The target was an immunity protein from Gammaproteobacteria.

Target sequence: MANMKEVIQNETLEDVLTVFALTSDYKQLDRLYTYSNFDVISSGELFAKYNELFHKGILEDKNGTVVKGTNWVAPKFVTDKKYGF

Starting minibinder sequence: MSLKELIPTLEKFIKENEGKSPKEVGRENLHNPDFVELFMQVRDVLIRSAREVSPEDSEIIRQFLKYSKQHHKIKAEEEAELNQ

Here is the predicted structure of the unmutated complex.
């Protein structure tokens, strides 16, 4: 797996969540941002953006599993394979 | 604490601070351990329940977190000044 610390440091919160919420639960995401940029936690940006992605149909909850929603689009860093994935 | 218990708690706190800016609330609670505890309860509830938060409850949580953002910012500034 690519270096998630590097991705988190270089990409927007929205783009990170669009990809990594598919494989990481909220606890794991909270921990990652706690170590990399605590302002995302303390400002409420993590929660706000996470919730927003579900409301926009970018992410969907299917029976307790987070999956790509109908409006899901790969962020640029994925289509460019910036980090090898 | 459950999400159902958290929301009335946050509503009470927000009401008690009605009319104050988030910066004002953050500063007033700079050294209040009860504020820090409430923030940690919000964080813990979100770790367990973020996907279950309704739009209405999300607005209440986001309002509280505006206070938390200012509290954190002011505390960091104070600590930086003490370390100069």
């Amino acid at each position: 797996m690519a270096n998630m610390k590097e991705v988190i440091q270089n990409e927007t919160l929205e783009d990170v969540l669009t990809v990594f919420a598919l494989t990481s639960d909220y606890k794991q995401l909270d921990r990652l941002y706690t170590y990399s940029n605590f302002d995302v936690i303390s400002s409420g940006e993590l929660f706000a953006k996470y919730n927003e992605l579900f409301h926009k149909g970018i992410l969907e909850d299917k029976n307790g599993t987070v999956v790509k929603g109908t409006n899901w689009v790969a962020p640029k860093f994925v289509t460019d394979k910036k980090y090898g994935f | 604490m459950s999400l159902k218990e958290l929301i009335p708690t946050l509503e009470k706190f927000i009401k008690e601070n009605e009319g104050k800016s988030p910066k004002e609330v953050g500063r007033e609670n700079l050294h209040n351990p009860d504020f820090v505890e409430l923030f940690m309860q919000v964080r813990d509830v979100l770790i367990r329940s973020a996907r279950e938060v309704s739009p209405e409850d999300s607005e209440i949580i986001r309002q509280f977190l505006k206070y938390s953002k200012q509290h954190h910012k002011i505390k960091a500034e104070e600590e930086a000044e003490l370390n100069q």

All structures and all gains or losses in binding were computed predictions, and none was checked by experiment.

The first variant carried Arg43→Met in helix 3 of the binder, where the arginine formed a salt bridge with target Asp30, hydrogen-bonded to target Thr34 and lay against target Ile41. The variant was expected to be a much weaker binder than the starting design, which remained the current lead. Met43 only grazed Ile41. An uncharged side chain with no hydrogen-bond donor could replace neither polar interaction, which probably explained the loss.

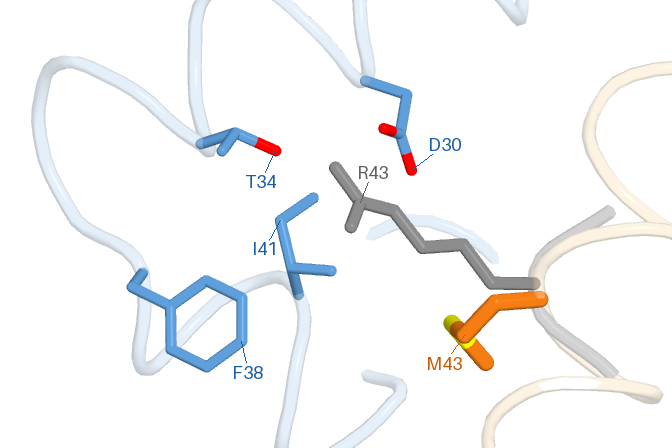
Binder Arg43→Met beside target Asp30, Thr34, Phe38 and Ile41, with the old side chain in gray, the new one in orange and target residues in blue. Each close-up shows one of several predicted models, with close polar atoms joined by dashes; a bond that most other predictions lack is treated as absent in the text.

Leu46→Phe was paired with Val53→Met. Binder Leu46 rested on target Tyr26 and Phe47, and Val53, in the loop after helix 3, also met Phe47. The pair came out far behind in the prediction and was dropped. Both new residues kept the same partners, but binder Ile61 lost contact with target Phe47, suggesting that added bulk disturbed the packing around that ring.

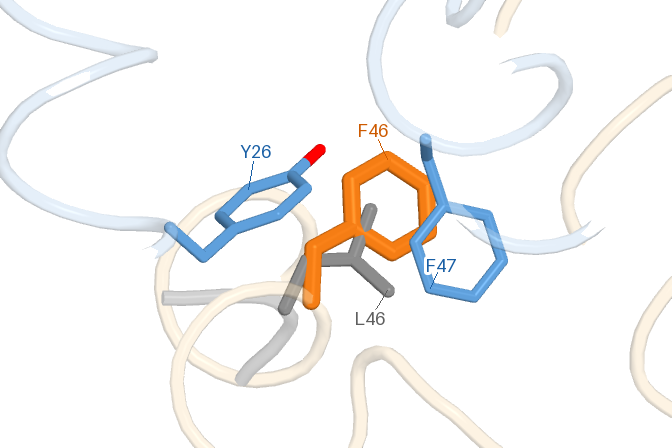
Binder Leu46→Phe with target Tyr26 and Phe47.

Ala50→Val and Glu52→Phe both altered helix 3. Binder Ala50 sat among target Tyr26, Phe47 and Tyr50, whereas Glu52 had no persistent target contact. The modelled interface improved, and this variant became the current lead. Val50 touched the same aromatic residues, and Phe52 found no stable partner. Valine may have filled the space more fully, but the contacts did not explain the gain or assign it to either mutation.

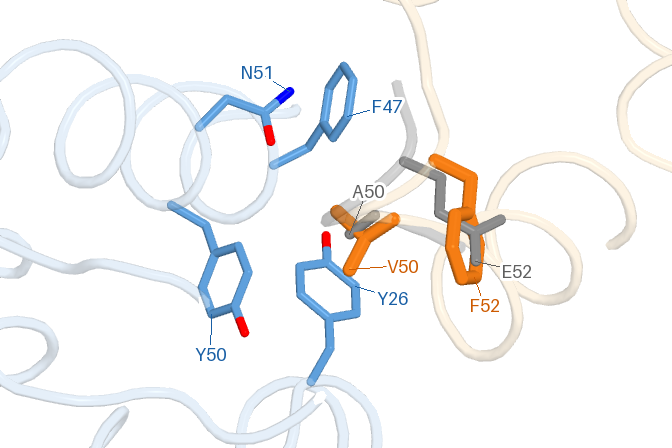
Binder Ala50→Val and Glu52→Phe with target Tyr26, Phe47, Tyr50 and Asn51.

Val50→Trp enlarged the side chain facing those aromatics, while Arg62→Ile replaced a helix 4 residue that leaned on target Phe47. The variant performed about as well as the current lead in silico and was not retained. Trp50 kept target Tyr26 and Tyr50, left Phe47 and reached Phe54 and Val66, and Ile62 touched target Phe47 and Ala48. There was apparently room for a large ring, although opposing effects of the two mutations could have cancelled.

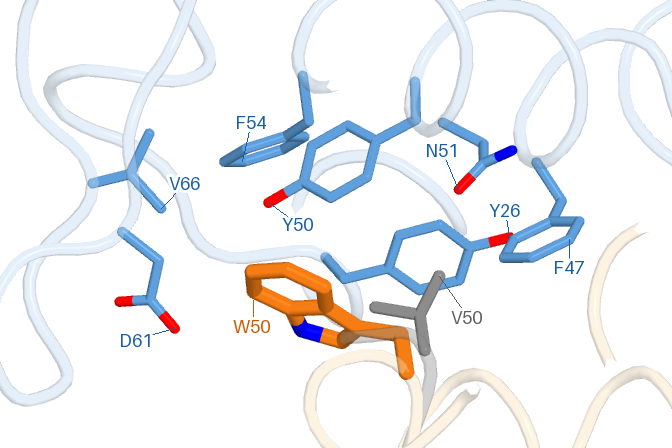
Binder Val50→Trp among target residues including Tyr26, Phe47, Tyr50, Phe54 and Val66.

Phe39→Ala removed a binder ring that lay against target Phe38 and Ser42. This variant underperformed the current lead in silico. Ala39 made no lasting target contact, and packing was lost between binder Arg43 and target Asp30 and between binder Arg51 and target Asp61. New polar contacts from binder Lys69 and His72 did not compensate, so the ring probably supplied useful nonpolar burial at this end of helix 3.

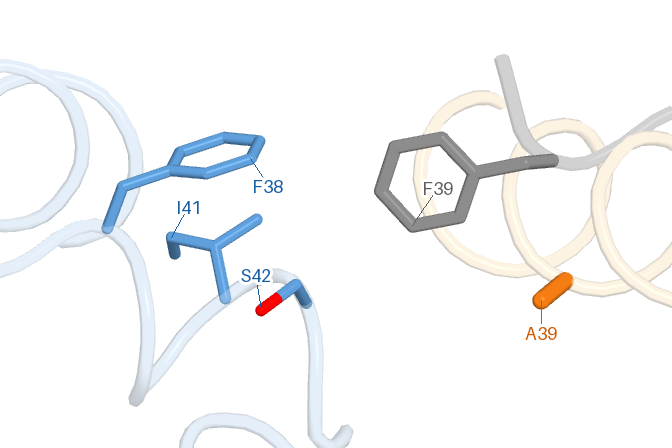
Binder Phe39→Ala with target Phe38, Ile41 and Ser42.

Arg43→Tyr placed an aromatic residue where the binder's arginine engaged target Asp30, Thr34 and Ile41. The variant fell far behind the current lead in the prediction. It could not be placed reliably on the target, leaving its contacts unknown. Loss of the positive charge opposite Asp30 was a plausible cause, as it had been with methionine.

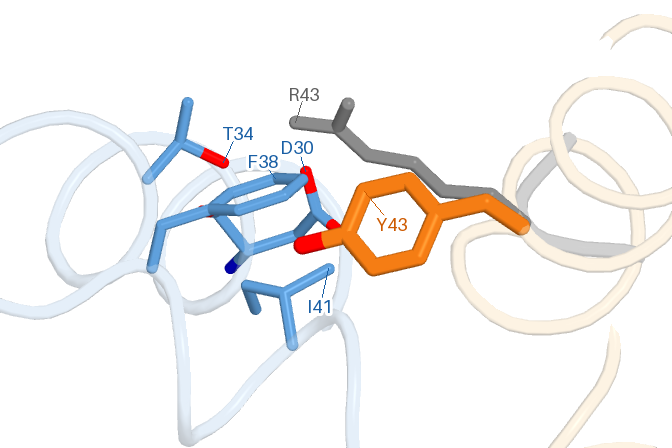
Binder Arg43→Tyr, laid onto the earlier design's pose, with target Asp30, Thr34, Phe38 and Ile41.

Arg43→His changed the same salt-bridging residue, together with Leu46→Val at the binder's contact with target Tyr26 and Phe47. The modelled interface deteriorated sharply, and the current lead stood. His43 touched and hydrogen-bonded to target Asp30 but lacked the salt bridge and the links to Thr34 and Ile41, while Val46 kept both aromatic partners. Histidine, shorter and mostly neutral, was probably a poor substitute for arginine, though the smaller residue at 46 may have contributed.

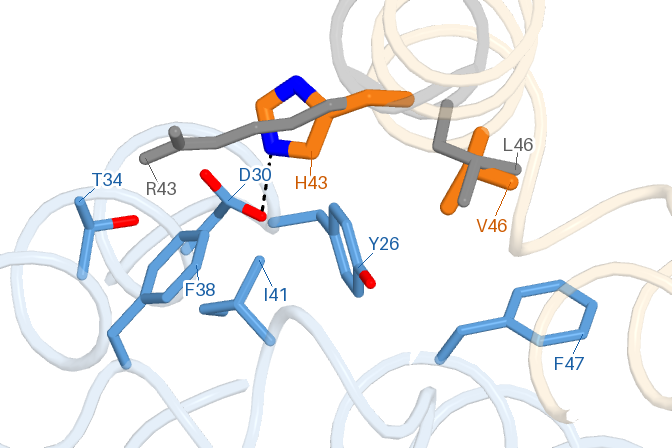
Binder Arg43→His and Leu46→Val with target Tyr26, Asp30, Thr34, Ile41 and Phe47.

Val53→Leu lengthened a binder loop residue that, in the current lead, only brushed target Phe47. Predicted binding was essentially unchanged, and valine was kept. Leu53 made fuller contact with Phe47, but binder Arg62 lost its own, so one contact may simply have been traded for another.

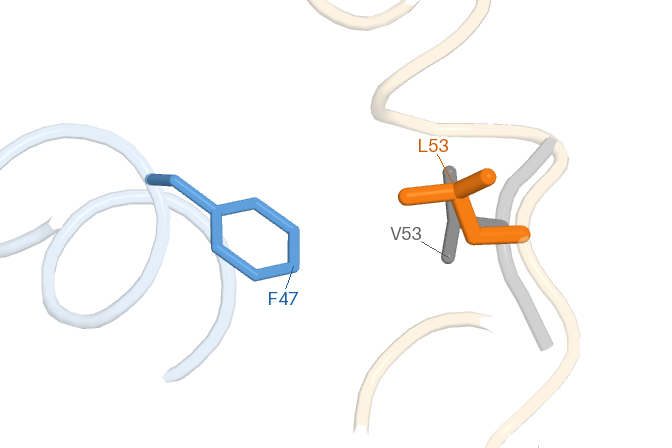
Binder Val53→Leu beside target Phe47.

Ser58→Met and Ser68→Leu made two helix 4 serines hydrophobic. Binder Ser58 touched target Phe47, and Ser68 hydrogen-bonded to the backbone of target Ser42. The variant was expected to be a far weaker binder than the current lead. Met58 lay against target Phe47 and Asn51, and Leu68 met target Ser42 and Ser43 without the hydrogen bond. Binder Arg43, Arg51 and Arg62 each lost some packing, hinting that the larger side chains shifted the fit across both helices.

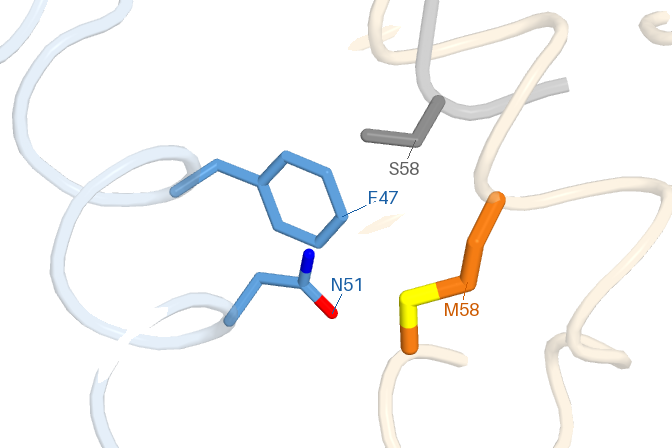
Binder Ser58→Met with target Phe47 and Asn51.

Leu65→Phe altered a helix 4 residue whose only partner was target Gly44. The variant outperformed the current lead in silico and replaced it. Phe65 spread across target Ser43, Gly44 and Phe47, although binder Arg43 lost its packing against target Asp30. Glycine leaves the backbone exposed, and a flat ring probably covered that surface better than leucine while also reaching the neighbouring aromatic.

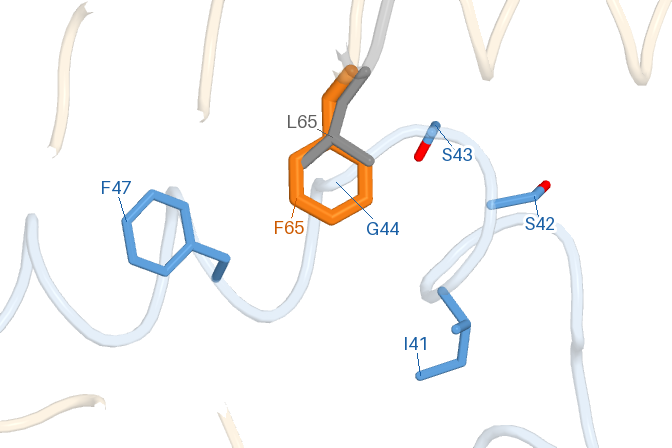
Binder Leu65→Phe with target Ile41, Ser42, Ser43, Gly44 and Phe47.

Phe39→Ser was combined with Ile47→Arg. The binder's phenylalanine contacted target Phe38 and Ser42, and its isoleucine contacted target Lys27 and Asp30. The combination came out far behind the current lead in the prediction. Ser39 had no consistent partner, and Arg47 formed a salt bridge with Asp30 but sat near the positively charged target Arg31. Removing the ring had already proved costly alone, and charge repulsion may have added to the penalty.

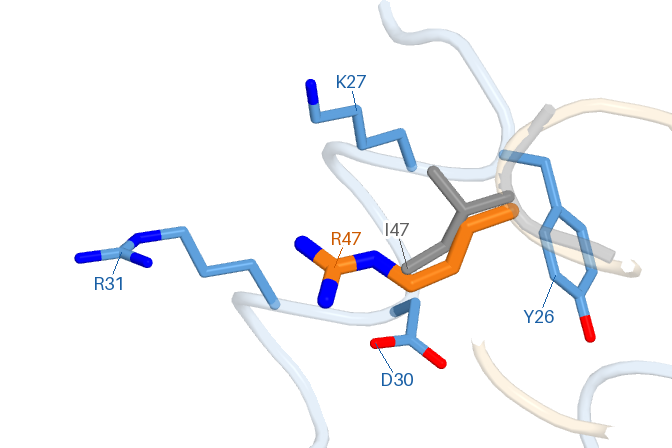
Binder Ile47→Arg with target Tyr26, Lys27, Asp30 and Arg31.

Ser68→Leu reappeared alongside Lys69→His. Binder Ser68 bonded to the backbone of target Ser42, and Lys69 rested on target Ser43. The variant was about level with the current lead in the prediction and was not carried forward. Leu68 exchanged the hydrogen bond for packing, while His69 touched target Asp39, Ser42 and Ser43 and hydrogen-bonded to Ser42. Helix 3 lost some packing as new backbone hydrogen bonds formed near its end, so gains and losses may have balanced.

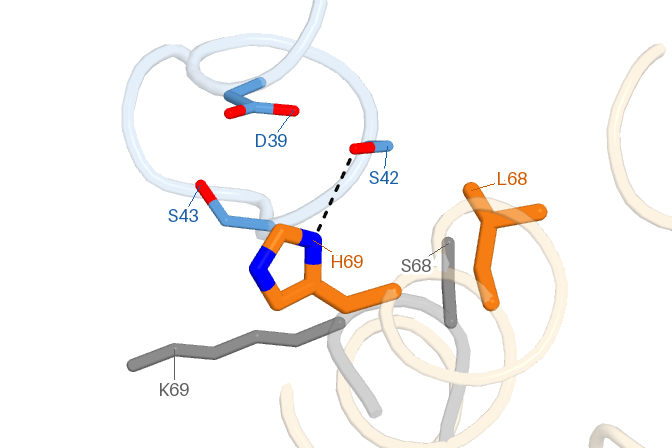
Binder Lys69→His and Ser68→Leu with target Asp39, Ser42 and Ser43.

Ile61→His and Phe65→Tyr changed two binder residues that touched target Phe47, the latter also covering target Ser43 and Gly44. The modelled interface deteriorated greatly, and neither mutation was kept. Both new side chains retained those partners, while binder Arg62 lost Phe47. Polar groups may have been costly to bury on this largely nonpolar patch, but the two effects could not be separated.

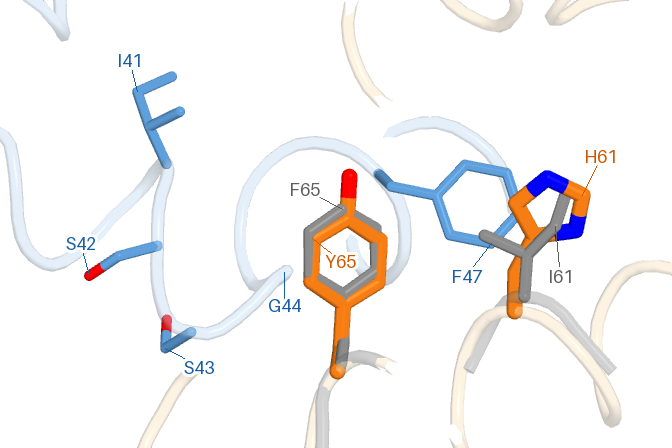
Binder Phe65→Tyr and Ile61→His with target Ser42, Ser43, Gly44 and Phe47.

Ile47→Ser came with Ser58→Glu. Binder Ile47 lay against target Lys27 and Asp30, and Ser58 against target Phe47. The variant was expected to be a stronger binder and became the current lead. Ser47 kept only Lys27, whereas Glu58 ran along target Phe47 and Asn51 and hydrogen-bonded to target His55. Glutamate's reach may have helped, as may removing a hydrophobic group from beside two charged residues, but neither mutation was tested alone.

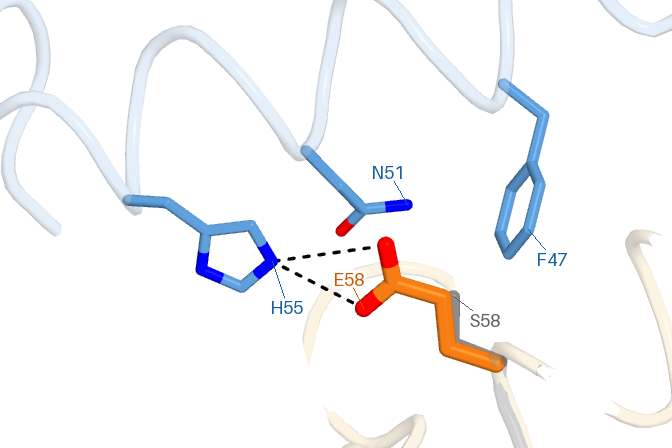
Binder Ser58→Glu with target Phe47, Asn51 and His55.

Val50→Ala restored the binder's starting residue where valine met target Tyr26, Phe47 and Tyr50. The modelled interface was about as good as before, and the current lead kept valine. Ala50 touched the same rings and added a backbone hydrogen bond to target Asn51, while binder Phe52 gained contact with target Asp61. Valine therefore seemed dispensable in this background, which cautioned against crediting it with the earlier gain.

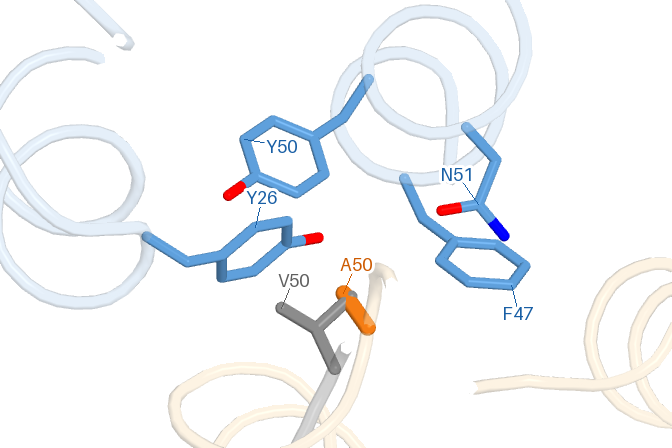
Binder Val50→Ala with target Tyr26, Phe47, Tyr50 and Asn51.

Arg43→Pro and Glu58→Ile replaced the binder's salt-bridge partner for target Asp30 and its hydrogen-bond partner for target His55. The variant heavily underperformed the current lead in silico. No dependable binding arrangement emerged. Neither new side chain could supply those polar interactions, and proline may also have distorted helix 3.

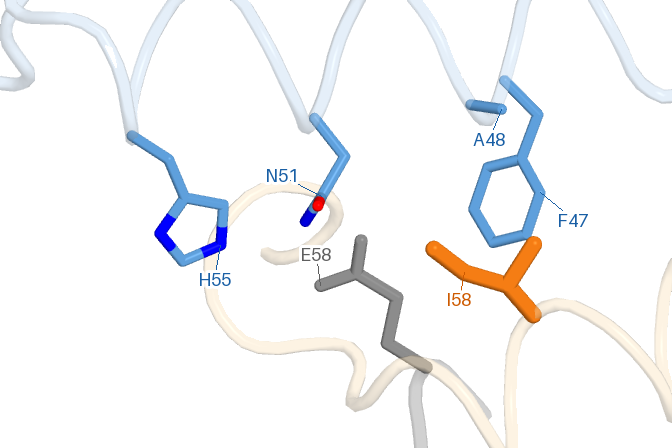
Binder Glu58→Ile with target Phe47, Ala48, Asn51 and His55.

Ile61→Val shortened a binder side chain resting on target Phe47. The prediction showed little difference, and isoleucine stayed in the current lead. Val61 still reached the ring, suggesting that a slightly smaller branched, nonpolar residue was sufficient.

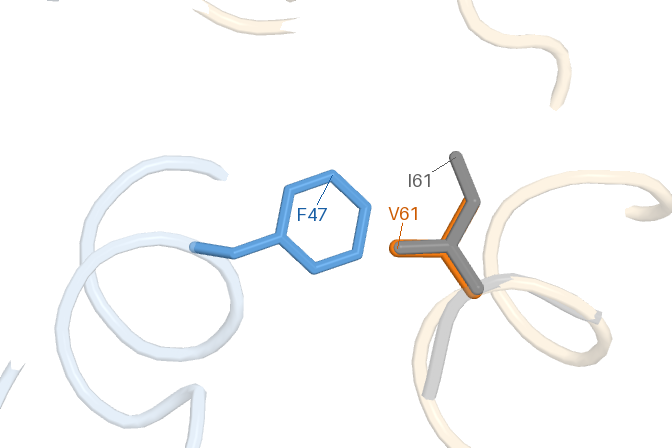
Binder Ile61→Val beside target Phe47.

Ser47→Asp and Ile61→Trp altered binder contacts with target Lys27 and Phe47, respectively. This variant was expected to be a much weaker binder than the current lead. Both contacts persisted, but Asp47 brought a negative charge close to target Asp30, and binder Arg62 came away from Phe47. Repulsion, crowding by tryptophan, or both could have been responsible.

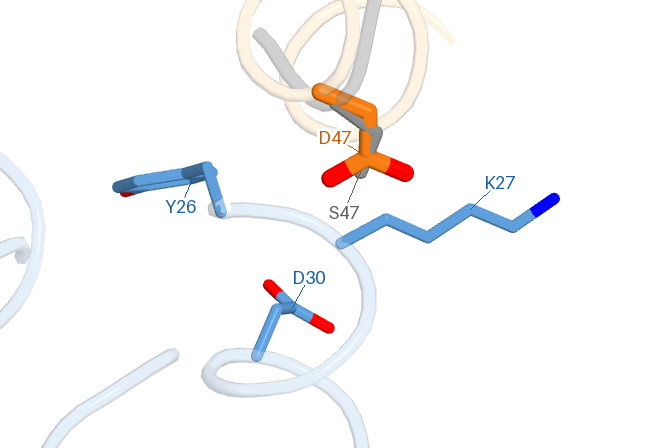
Binder Ser47→Asp with target Tyr26, Lys27 and Asp30.

Glu58→Val and Ile61→Glu moved an acidic side chain one turn along helix 4. Binder Glu58 had engaged target Phe47, Asn51 and His55, and Ile61 had touched Phe47. The variant came out behind the current lead in the prediction. Val58 retained only Phe47, Glu61 lay against the same ring, and binder Arg62 lost contact with it. The missing hydrogen bond to His55 and a charge beside a nonpolar surface were both plausible costs.

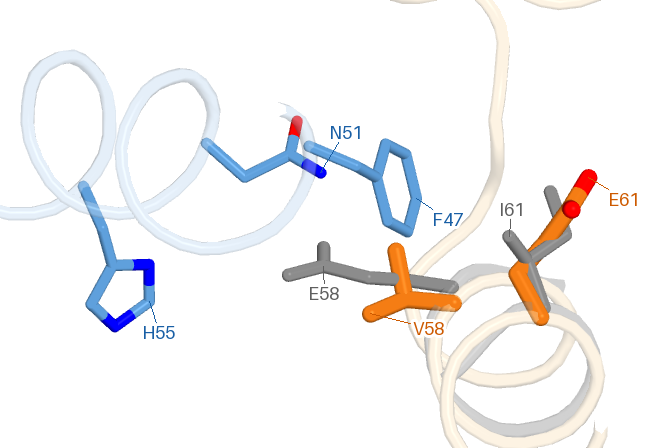
Binder Glu58→Val and Ile61→Glu with target Phe47, Asn51 and His55.

The best design overall carried Ile47→Ser, Ala50→Val, Glu52→Phe, Ser58→Glu and Leu65→Phe. It came out far ahead of the starting design in the prediction, and its interface was modelled with confidence.

Final sequence: MSLKELIPTLEKFIKENEGKSPKEVGRENLHNPDFVELFMQVRDVLSRSVRFVSPEDEEIIRQFFKYSKQHHKIKAEEEAELNQ

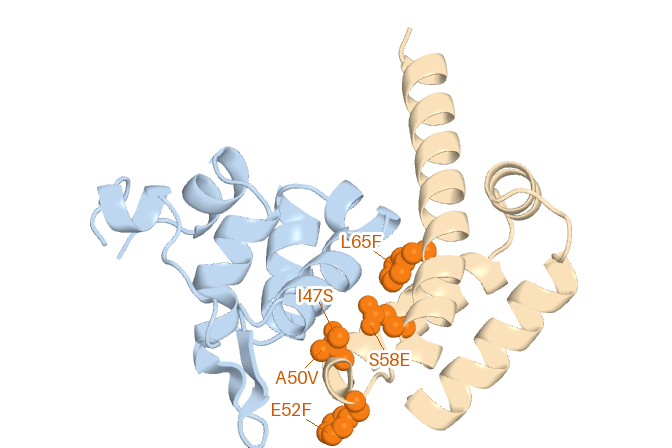
The whole final complex, with the target in pale blue, the binder in pale orange and side chains that differ from the start as orange spheres.

The predictions favored a binder that surrounded target Tyr26, Phe47 and Tyr50 with nonpolar side chains and flanked them with polar contacts. On helix 3, they favored Arg43 opposite target Asp30 and Thr34, since every variant lacking it fell far behind, and Phe39 against target Phe38. Binder Leu46 and Val50 lined the aromatic patch, with alanine serving about equally at 50. Binder Arg51 paired with target Asp61 and binder His72 rested on target Phe38 and Ser42, but neither was varied.

On helix 4, the predictions favored Phe65 over target Gly44, the only gain traced to a single mutation, and isoleucine or valine at 61. Binder Glu58, reaching target His55, was favored jointly with a small neutral residue at binder position 47. The clearest changes to avoid were replacing Arg43 and removing the Phe39 ring. Paired mutations argued more tentatively against either charge at binder position 47, resizing 46, hydrophobic residues at 58, polar or bulky residues at 61, and tyrosine at 65.